A surface that mixes greasy and charged side chains poses a chemical problem: a binder cannot cover the first without stripping water from some of the second. The site here, a patch of strands and adjoining loops on the bacterial thiamine biosynthesis protein ThiS, is such a surface, and the binder is a nanobody. Every structure and every effect on binding described here comes from computation, not experiment.

Target sequence: MDNRRRIMNITLNGKEKEIAENTSVENLVNELKLKDTPIVAEISGKIIKPENYSSAILEEGNIVELIRFVGGG

Starting nanobody: DVQLVESGGGLVQAGGSLRVSCAASGRDLSEYFIGWFRQAPGKEREFVAAIYWSDGVTYYADSVKGRFTISRDSAKNTVYLQMNSLKPEDTAVYYCAAMKPEPGATELGYSSVQYWGQGTQVTVSS

Predicted starting complex, target first:
Amino acid sequence: MDNRRRIMNITLNGKEKEIAENTSVENLVNELKLKDTPIVAEISGKIIKPENYSSAILEEGNIVELIRFVGGG
Amino acid sequence: DVQLVESGGGLVQAGGSLRVSCAASGRDLSEYFIGWFRQAPGKEREFVAAIYWSDGVTYYADSVKGRFTISRDSAKNTVYLQMNSLKPEDTAVYYCAAMKPEPGATELGYSSVQYWGQGTQVTVSS
Repeated sequence: MDNRRRIMNITLNGKEKEIAENTSVENLVNELKLKDTPIVAEISGKIIKPENYSSAILEEGNIVELIRFVGGG
Repeated sequence: DVQLVESGGGLVQAGGSLRVSCAASGRDLSEYFIGWFRQAPGKEREFVAAIYWSDGVTYYADSVKGRFTISRDSAKNTVYLQMNSLKPEDTAVYYCAAMKPEPGATELGYSSVQYWGQGTQVTVSS
């Protein structure tokens, strides 16, 4: 079925990325296999709460940072 | 500058519970993640849990998820780590840490910590 799907461009961790229209932060995290990783999601300088990932819809030109908590130093 | 003082460590039997505290002082915490790293003998420090001070959002390492709970008391500028169902593998020095991501950073870890506490020992016996 044709969903009239459009491609949008975002900047993800400093690199351009094409995503489908109506992509949520949850979709992006799952695509990158980061769901089980403690992660901070930031859109254009604003931190998105994990409980809001599924409702946080990305928009054209968003600057997205996915920041992982890591142990070693 | 932020000063972090941990307390509440001790000896506990496997399956038991313990709460450690981190009292922070010195400045406004609103831009910081406050959390816990731990270091067992002969190992590197590993991330345990963190809370974003401004909104209270919490983050956990997989190894402690479901067993540990991090929380904050804004009036006392204190972060708590409630540790339940403790295992011998949880034995470590627990360090409180204040972290702030740099713009463009993709990781929050040991090198992102701006202030460390002195650590509190947690020992879990079998």

In the starting model, the binder's Phe33, Phe47, Ala50, Tyr59 and Met99 gather around target Phe69, while the CDR3 loop makes main-chain hydrogen bonds to target Arg68 and Val70. Mutations are always in the binder. Each variant is built on and compared with the baseline, the best design up to that point.

Scoring of p.Phe33Leu with p.Tyr110His places the variant below the baseline. Phe33 in CDR1 lies against target Val40, Ile47 and Phe69, and Tyr110 in CDR3 against target Gly73. Smaller side chains may cover less surface, but the variant has no reliable pose to confirm this.

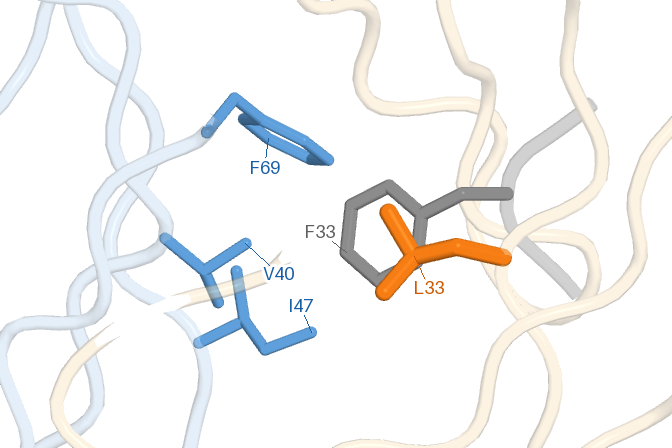
The p.Phe33Leu site, with the old side chain in gray, the new one in orange, and target Val40, Ile47 and Phe69 in blue. Dashes in these pictures mark polar contacts in a single prediction; only those that persist from model to model count as bonds in the text.

Together, p.Gly104Asp and p.Gly109Asp are expected to lower affinity. These CDR3 glycines only graze target Glu65 and Val70, respectively. Aspartate could repel the glutamate or restrict the loop, though the modelled complex is too uncertain to tell.

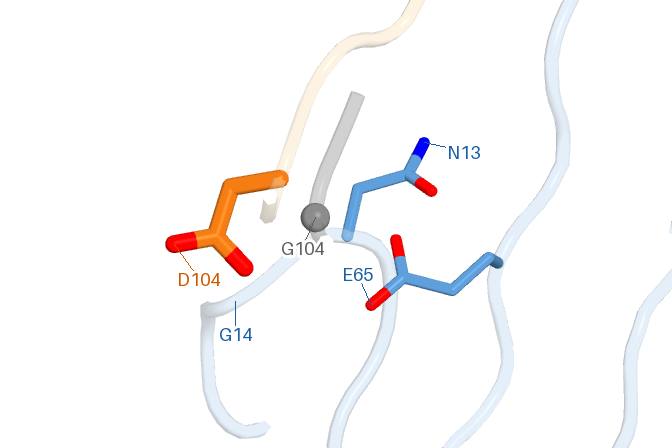
The p.Gly104Asp site with target Asn13, Gly14 and Glu65.

With p.Tyr59Asp and p.Glu107Leu, the interaction is predicted to be disfavoured. In the baseline, Tyr59 of CDR2 covers target Ile39, Val40 and Phe69, and Glu107 forms a salt bridge with target Arg68. No dependable pose emerges, but putting charge on a greasy patch while removing it from an ion pair is plausibly costly.

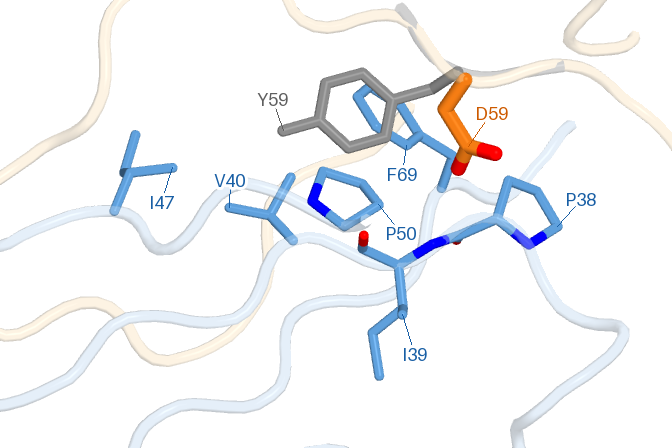
The p.Tyr59Asp mutation laid onto the earlier pose, with target residues including Ile39, Val40 and Phe69.

The variant with p.Gly104Ser and p.Glu107Leu is one to drop, with weaker predicted binding. Its placement is unresolved, but it again removes the acid paired with target Arg68. That casts suspicion on Leu107 without clearing the serine.

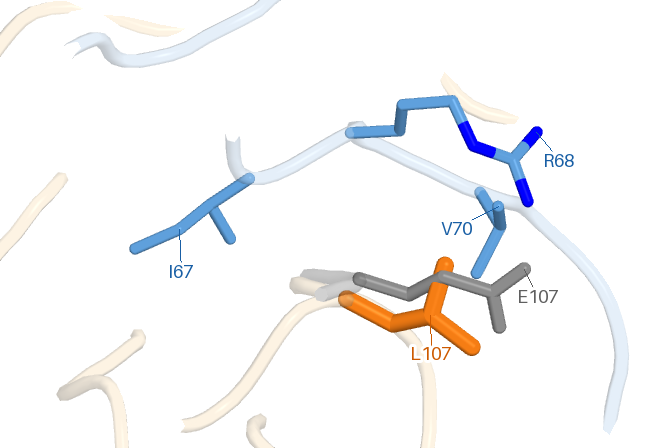
The p.Glu107Leu site with target Ile67, Arg68 and Val70.

Scoring puts p.Tyr52Phe with p.Gly109Lys below the baseline. Tyr52 in CDR2 rests on target Ile47, and phenylalanine keeps its ring, whereas lysine adds a long, charged chain near target Val70. Without a trustworthy pose, the cause stays open.

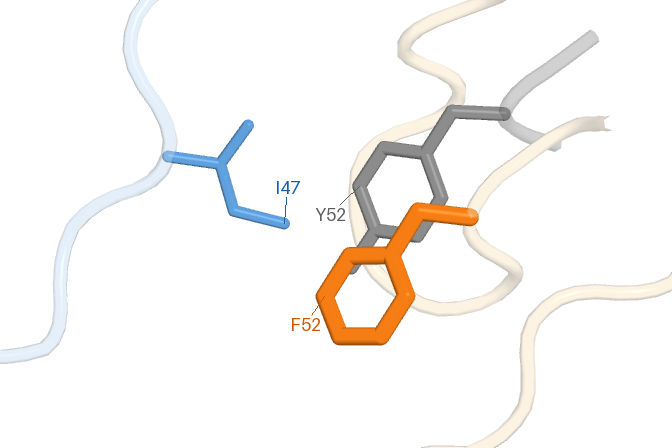
The p.Tyr52Phe site with target Ile47.

Pairing p.Tyr52Asp with p.Gly109Tyr is expected to reduce affinity. Aspartate seems a poor partner for target Ile47, and tyrosine may crowd the loop near target Val70, but the model settles on no clear arrangement. The starting design remains the baseline.

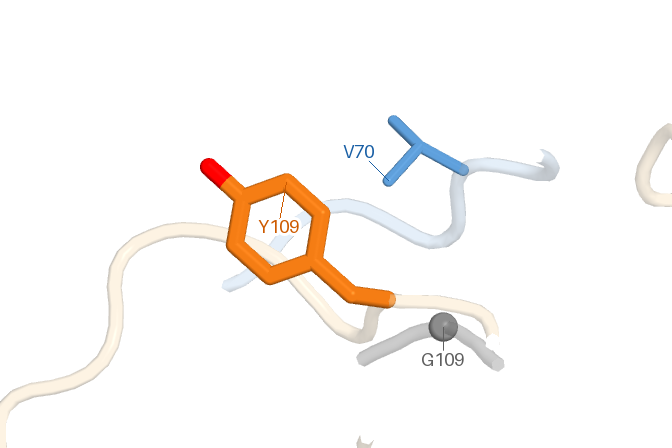
The p.Gly109Tyr site with target Val70.

With p.Pro101Arg and p.Thr106Tyr, the interaction is predicted to be favoured, and both enter the baseline. Where Pro101 only brushes target Ile67, arginine lies against it and forms salt bridges with target Glu42 and Glu65. Tyr106 keeps the contact with target Asn13 and the main-chain bond to target Arg68, and also reaches target Glu65. Both engage the acidic patch, so either may supply the gain.

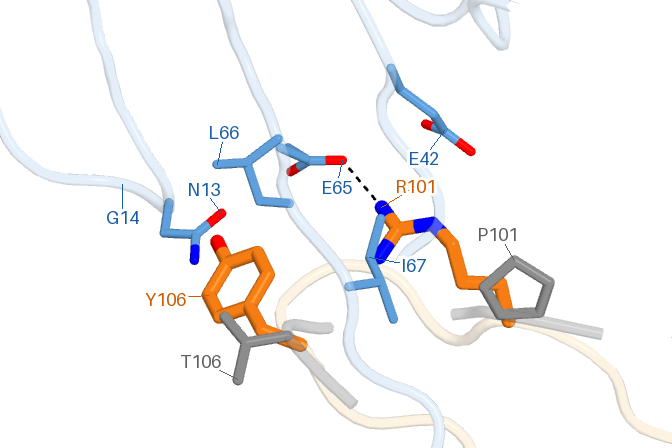
The p.Thr106Tyr and p.Pro101Arg sites with target residues including Asn13, Glu42, Glu65 and Ile67.

The variant with p.Tyr52Leu and p.Ser111Leu is a keeper, with better predicted binding. Leu52 touches target Ile47 more lightly than tyrosine does, and neither residue at binder position 111 holds a persistent contact. The contacts do not explain the gain, but both mutations carry forward.

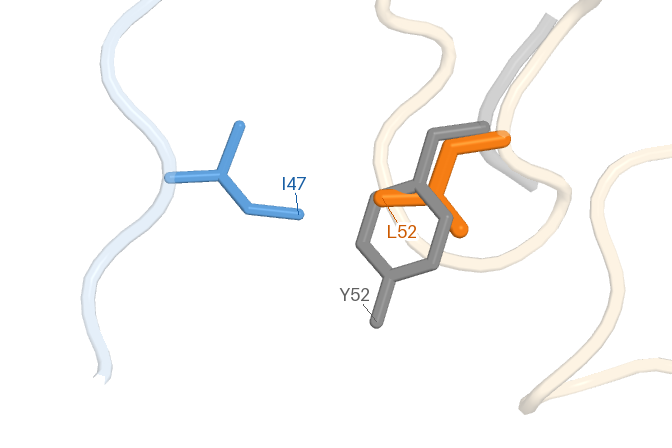
The p.Tyr52Leu site with target Ile47.

Scoring ranks p.Tyr106Trp with p.Leu108Val below the baseline. Valine preserves leucine's contacts with target Ile67 and Phe69 and its main-chain bonds. Tryptophan leaves target Glu65 for target Leu12, Leu32 and Leu34, and the binder's Arg101 loses its bridge to that glutamate. The added packing may not repay a looser hold on the acidic patch.

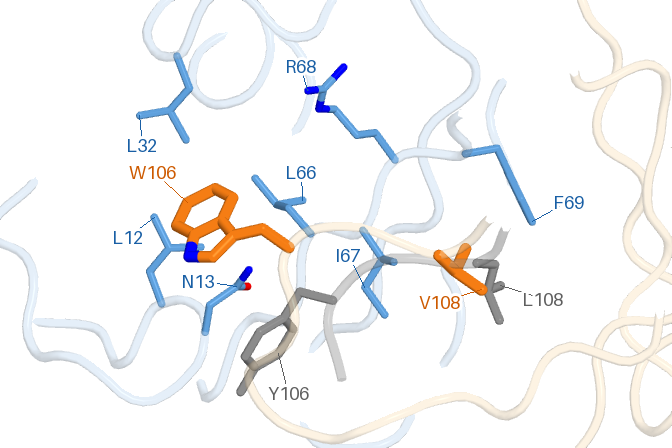
The p.Tyr106Trp and p.Leu108Val sites with target residues including Leu12, Leu32, Ile67 and Phe69.

Introducing p.Gly109Thr and p.Tyr110Ala is expected to lower affinity. Threonine settles against target Val70, but alanine gives up the tyrosine's contacts with target Gly72 and Gly73, and the binder's Glu44 also leaves target Gly72. Losing cover on this tail probably outweighs the new contact.

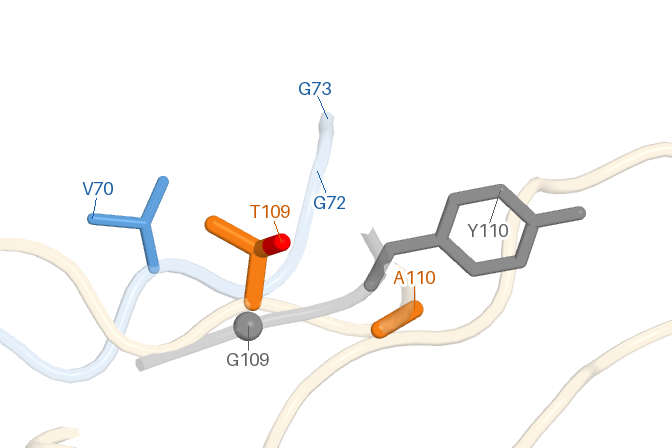
The p.Tyr110Ala and p.Gly109Thr sites with target Val70, Gly72 and Gly73.

With p.Tyr59Met and p.Met99Phe, the interaction is predicted to be strongly disfavoured. Both original residues touch target Phe69, and Tyr59 also spans target Ile39, Val40 and Pro50. The replacements are hydrophobic yet yield no convincing pose, which suggests that shape matters here as well.

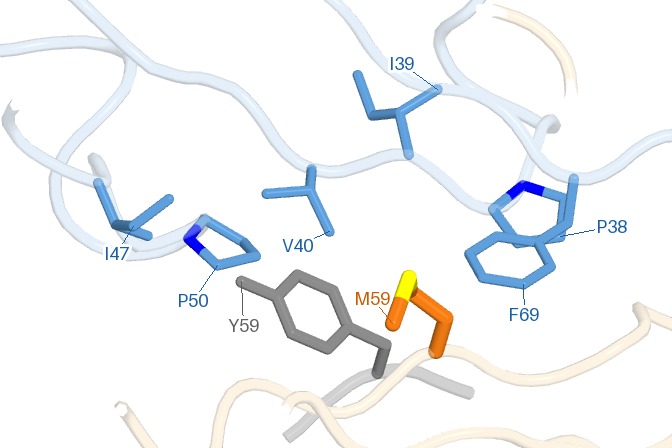
The p.Tyr59Met site with target residues including Ile39, Val40, Pro50 and Phe69.

The variant with p.Ala50Phe and p.Arg101Met is dropped, as its modelled binding is worse. Phe50 meets target Phe69, as alanine already does. Met101 touches target Val40 and Ile67 but cannot pair with target Glu42 or Glu65, a likely cost, though framework contacts with target Gly72 also disappear.

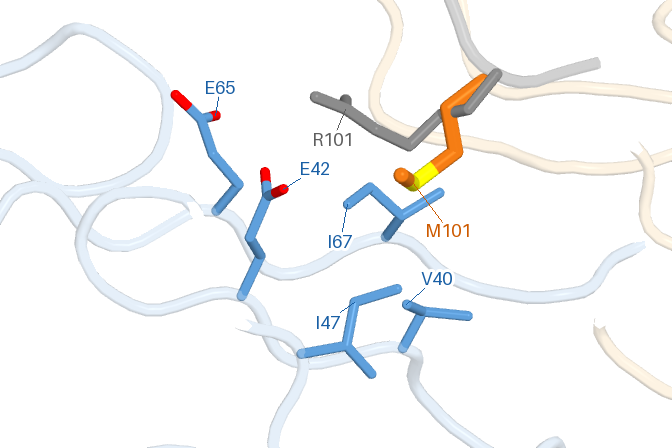
The p.Arg101Met site with target Val40, Glu42, Ile47, Glu65 and Ile67.

Scoring places p.Leu108Glu with p.Tyr110Glu above the baseline, and both are kept. The pose shifts. Binder residue 108 gives up its packing against target Ile67 and Phe69 and its main-chain bonds, while residue 110 trades the target's glycine tail for packing on target Arg68 and Val70 and a salt bridge to that arginine. Framework Phe37 now lies against target Phe69, Val70 and Gly71. In the new baseline, the binder's Gly109, Leu111 and Val113 supply the main-chain pairing, so the gain may reflect a changed register as much as either side chain.

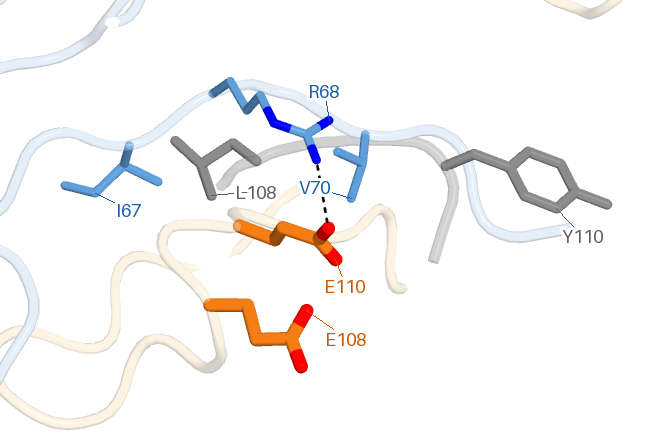
The p.Tyr110Glu and p.Leu108Glu sites, with the old binder laid onto the new pose beside target Ile67, Arg68 and Val70.

Combining p.Gly109Val and p.Ser112Leu is expected to lower affinity sharply. The new side chains add packing against target Ile67 and Val70, respectively, but hydrogen bonds vanish between binder Gly104 and target Glu65, and from binder Asp62 and Ser63 to target Asp36. The extra bulk may unseat the wider interface.

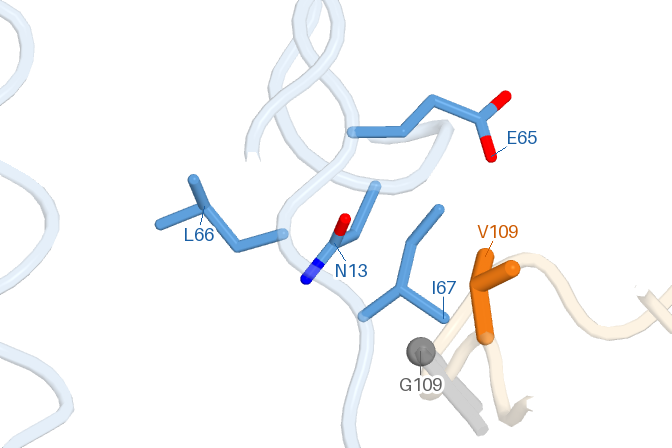
The p.Gly109Val site with target Asn13, Glu65, Leu66 and Ile67.

With p.Gly104Arg and p.Leu111Ile, the interaction is predicted to be essentially unaffected, and the baseline stands. Arg104 retains the backbone bond to target Glu65 without forming a salt bridge. Ile111 keeps leucine's contact with target Ile67 and its bonds to target Arg68 and Val70, and adds target Phe69. Preserved backbone bonding probably explains the tolerance.

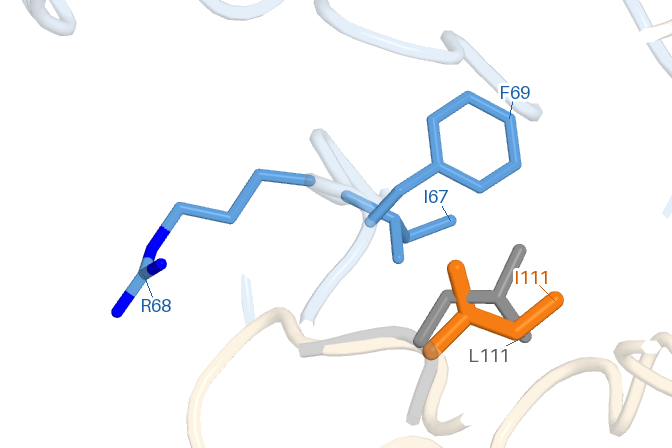
The p.Leu111Ile site with target Ile67, Arg68 and Phe69.

The variant with p.Tyr106Thr and p.Val113Thr is one to drop, with far weaker predicted binding. Tyr106 hydrogen-bonds to target Glu42 and covers target Glu65 and Ile67, whereas threonine makes no lasting contact. Thr113 loses the main-chain bond to target Val70, and Glu110 its bridge to target Arg68. CDR3 appears to loosen at both ends of its paired stretch.

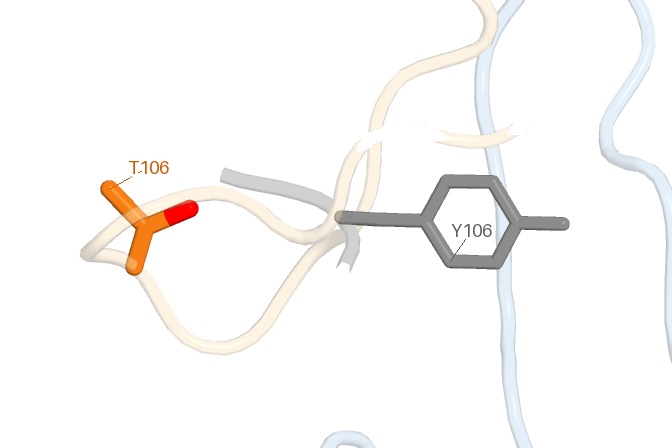
The p.Tyr106Thr site, with the old binder laid onto the new pose and no target residue near enough to draw.

Scoring puts p.Arg101Lys with p.Gly109Ser far below the baseline. Lysine keeps the bridge to target Glu42 but loses arginine's hydrogen bond to the backbone of target Gly45. Serine bonds to target Glu65, yet binder Gly104 lets go of that residue and binder Phe37 leaves target Phe69. Charge alone may not replace arginine's branched hydrogen-bond donors, or position 109 may have little room for a side chain.

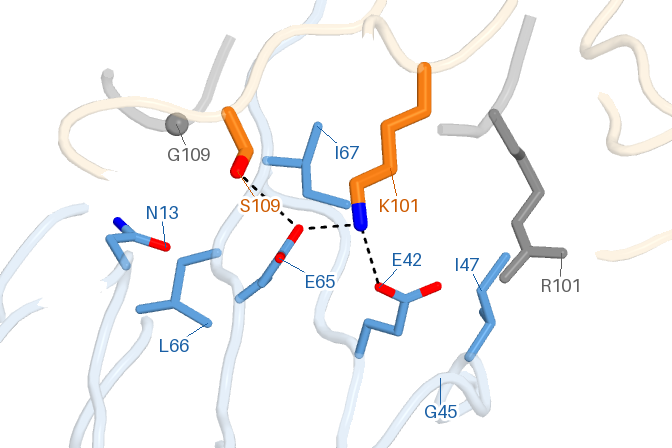
The p.Gly109Ser and p.Arg101Lys sites with target residues including Glu42, Gly45, Glu65 and Ile67.

Together, p.Leu111Tyr and p.Val113Tyr are expected to reduce affinity greatly. Both rings reach target Phe69, but both positions lose their main-chain bonds to target Val70, and binder Phe37 no longer touches target Phe69. The rings seem to gain their packing at the expense of the backbone pairing.

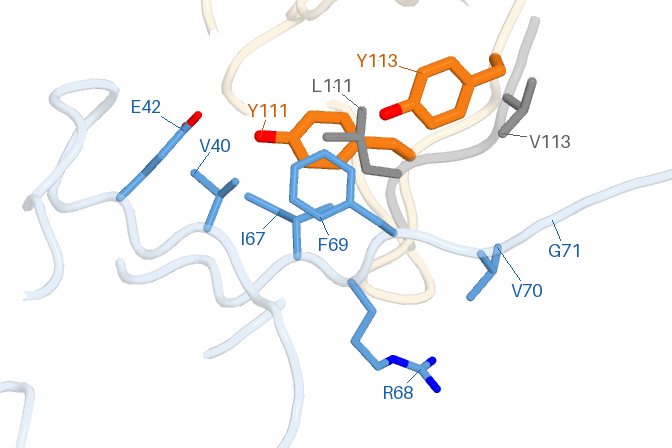
The p.Leu111Tyr and p.Val113Tyr sites with target residues including Val40, Ile67, Phe69 and Val70.

The best design overall carries p.Tyr52Leu, p.Pro101Arg, p.Thr106Tyr, p.Leu108Glu, p.Tyr110Glu and p.Ser111Leu, and is predicted to bind far better than the starting nanobody.

Final sequence: DVQLVESGGGLVQAGGSLRVSCAASGRDLSEYFIGWFRQAPGKEREFVAAILWSDGVTYYADSVKGRFTISRDSAKNTVYLQMNSLKPEDTAVYYCAAMKREPGAYEEGELSVQYWGQGTQVTVSS

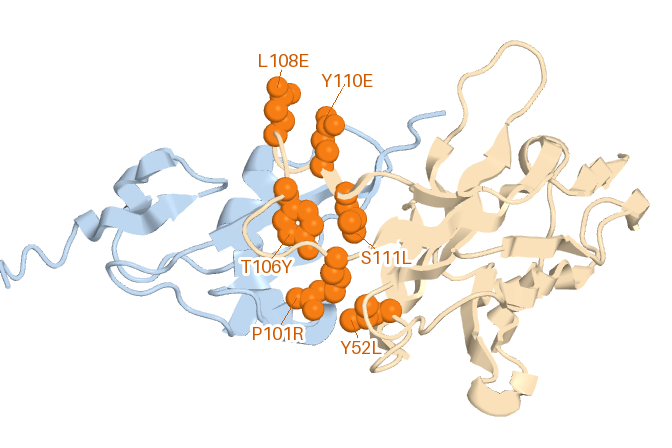
The final complex, with the target in pale blue, the binder in pale orange and side chains that differ from the start as orange spheres.

The predictions favour a binder that surrounds target Phe69 and Val40 with well-fitted nonpolar groups, here Phe33, Phe37, Phe47, Ala50, Tyr59 and Met99. They favour main-chain pairing with target Arg68 and Val70, using glycine at binder position 109, leucine or isoleucine at 111 and valine at 113. Around that core, they reward polar partners: Arg101 and Tyr106 for target Glu42, and Glu110 for target Arg68.

They argue against replacing the binder's Tyr59, trading Arg101 or Tyr106 for the alternatives tried, giving position 109 a side chain, or putting rings at 111 and 113. Because the mutations come in pairs, each of these preferences is an inference. The broader predicted lesson is to avoid adding bulk where it costs the backbone hydrogen bonds that hold the binder along the target's strand.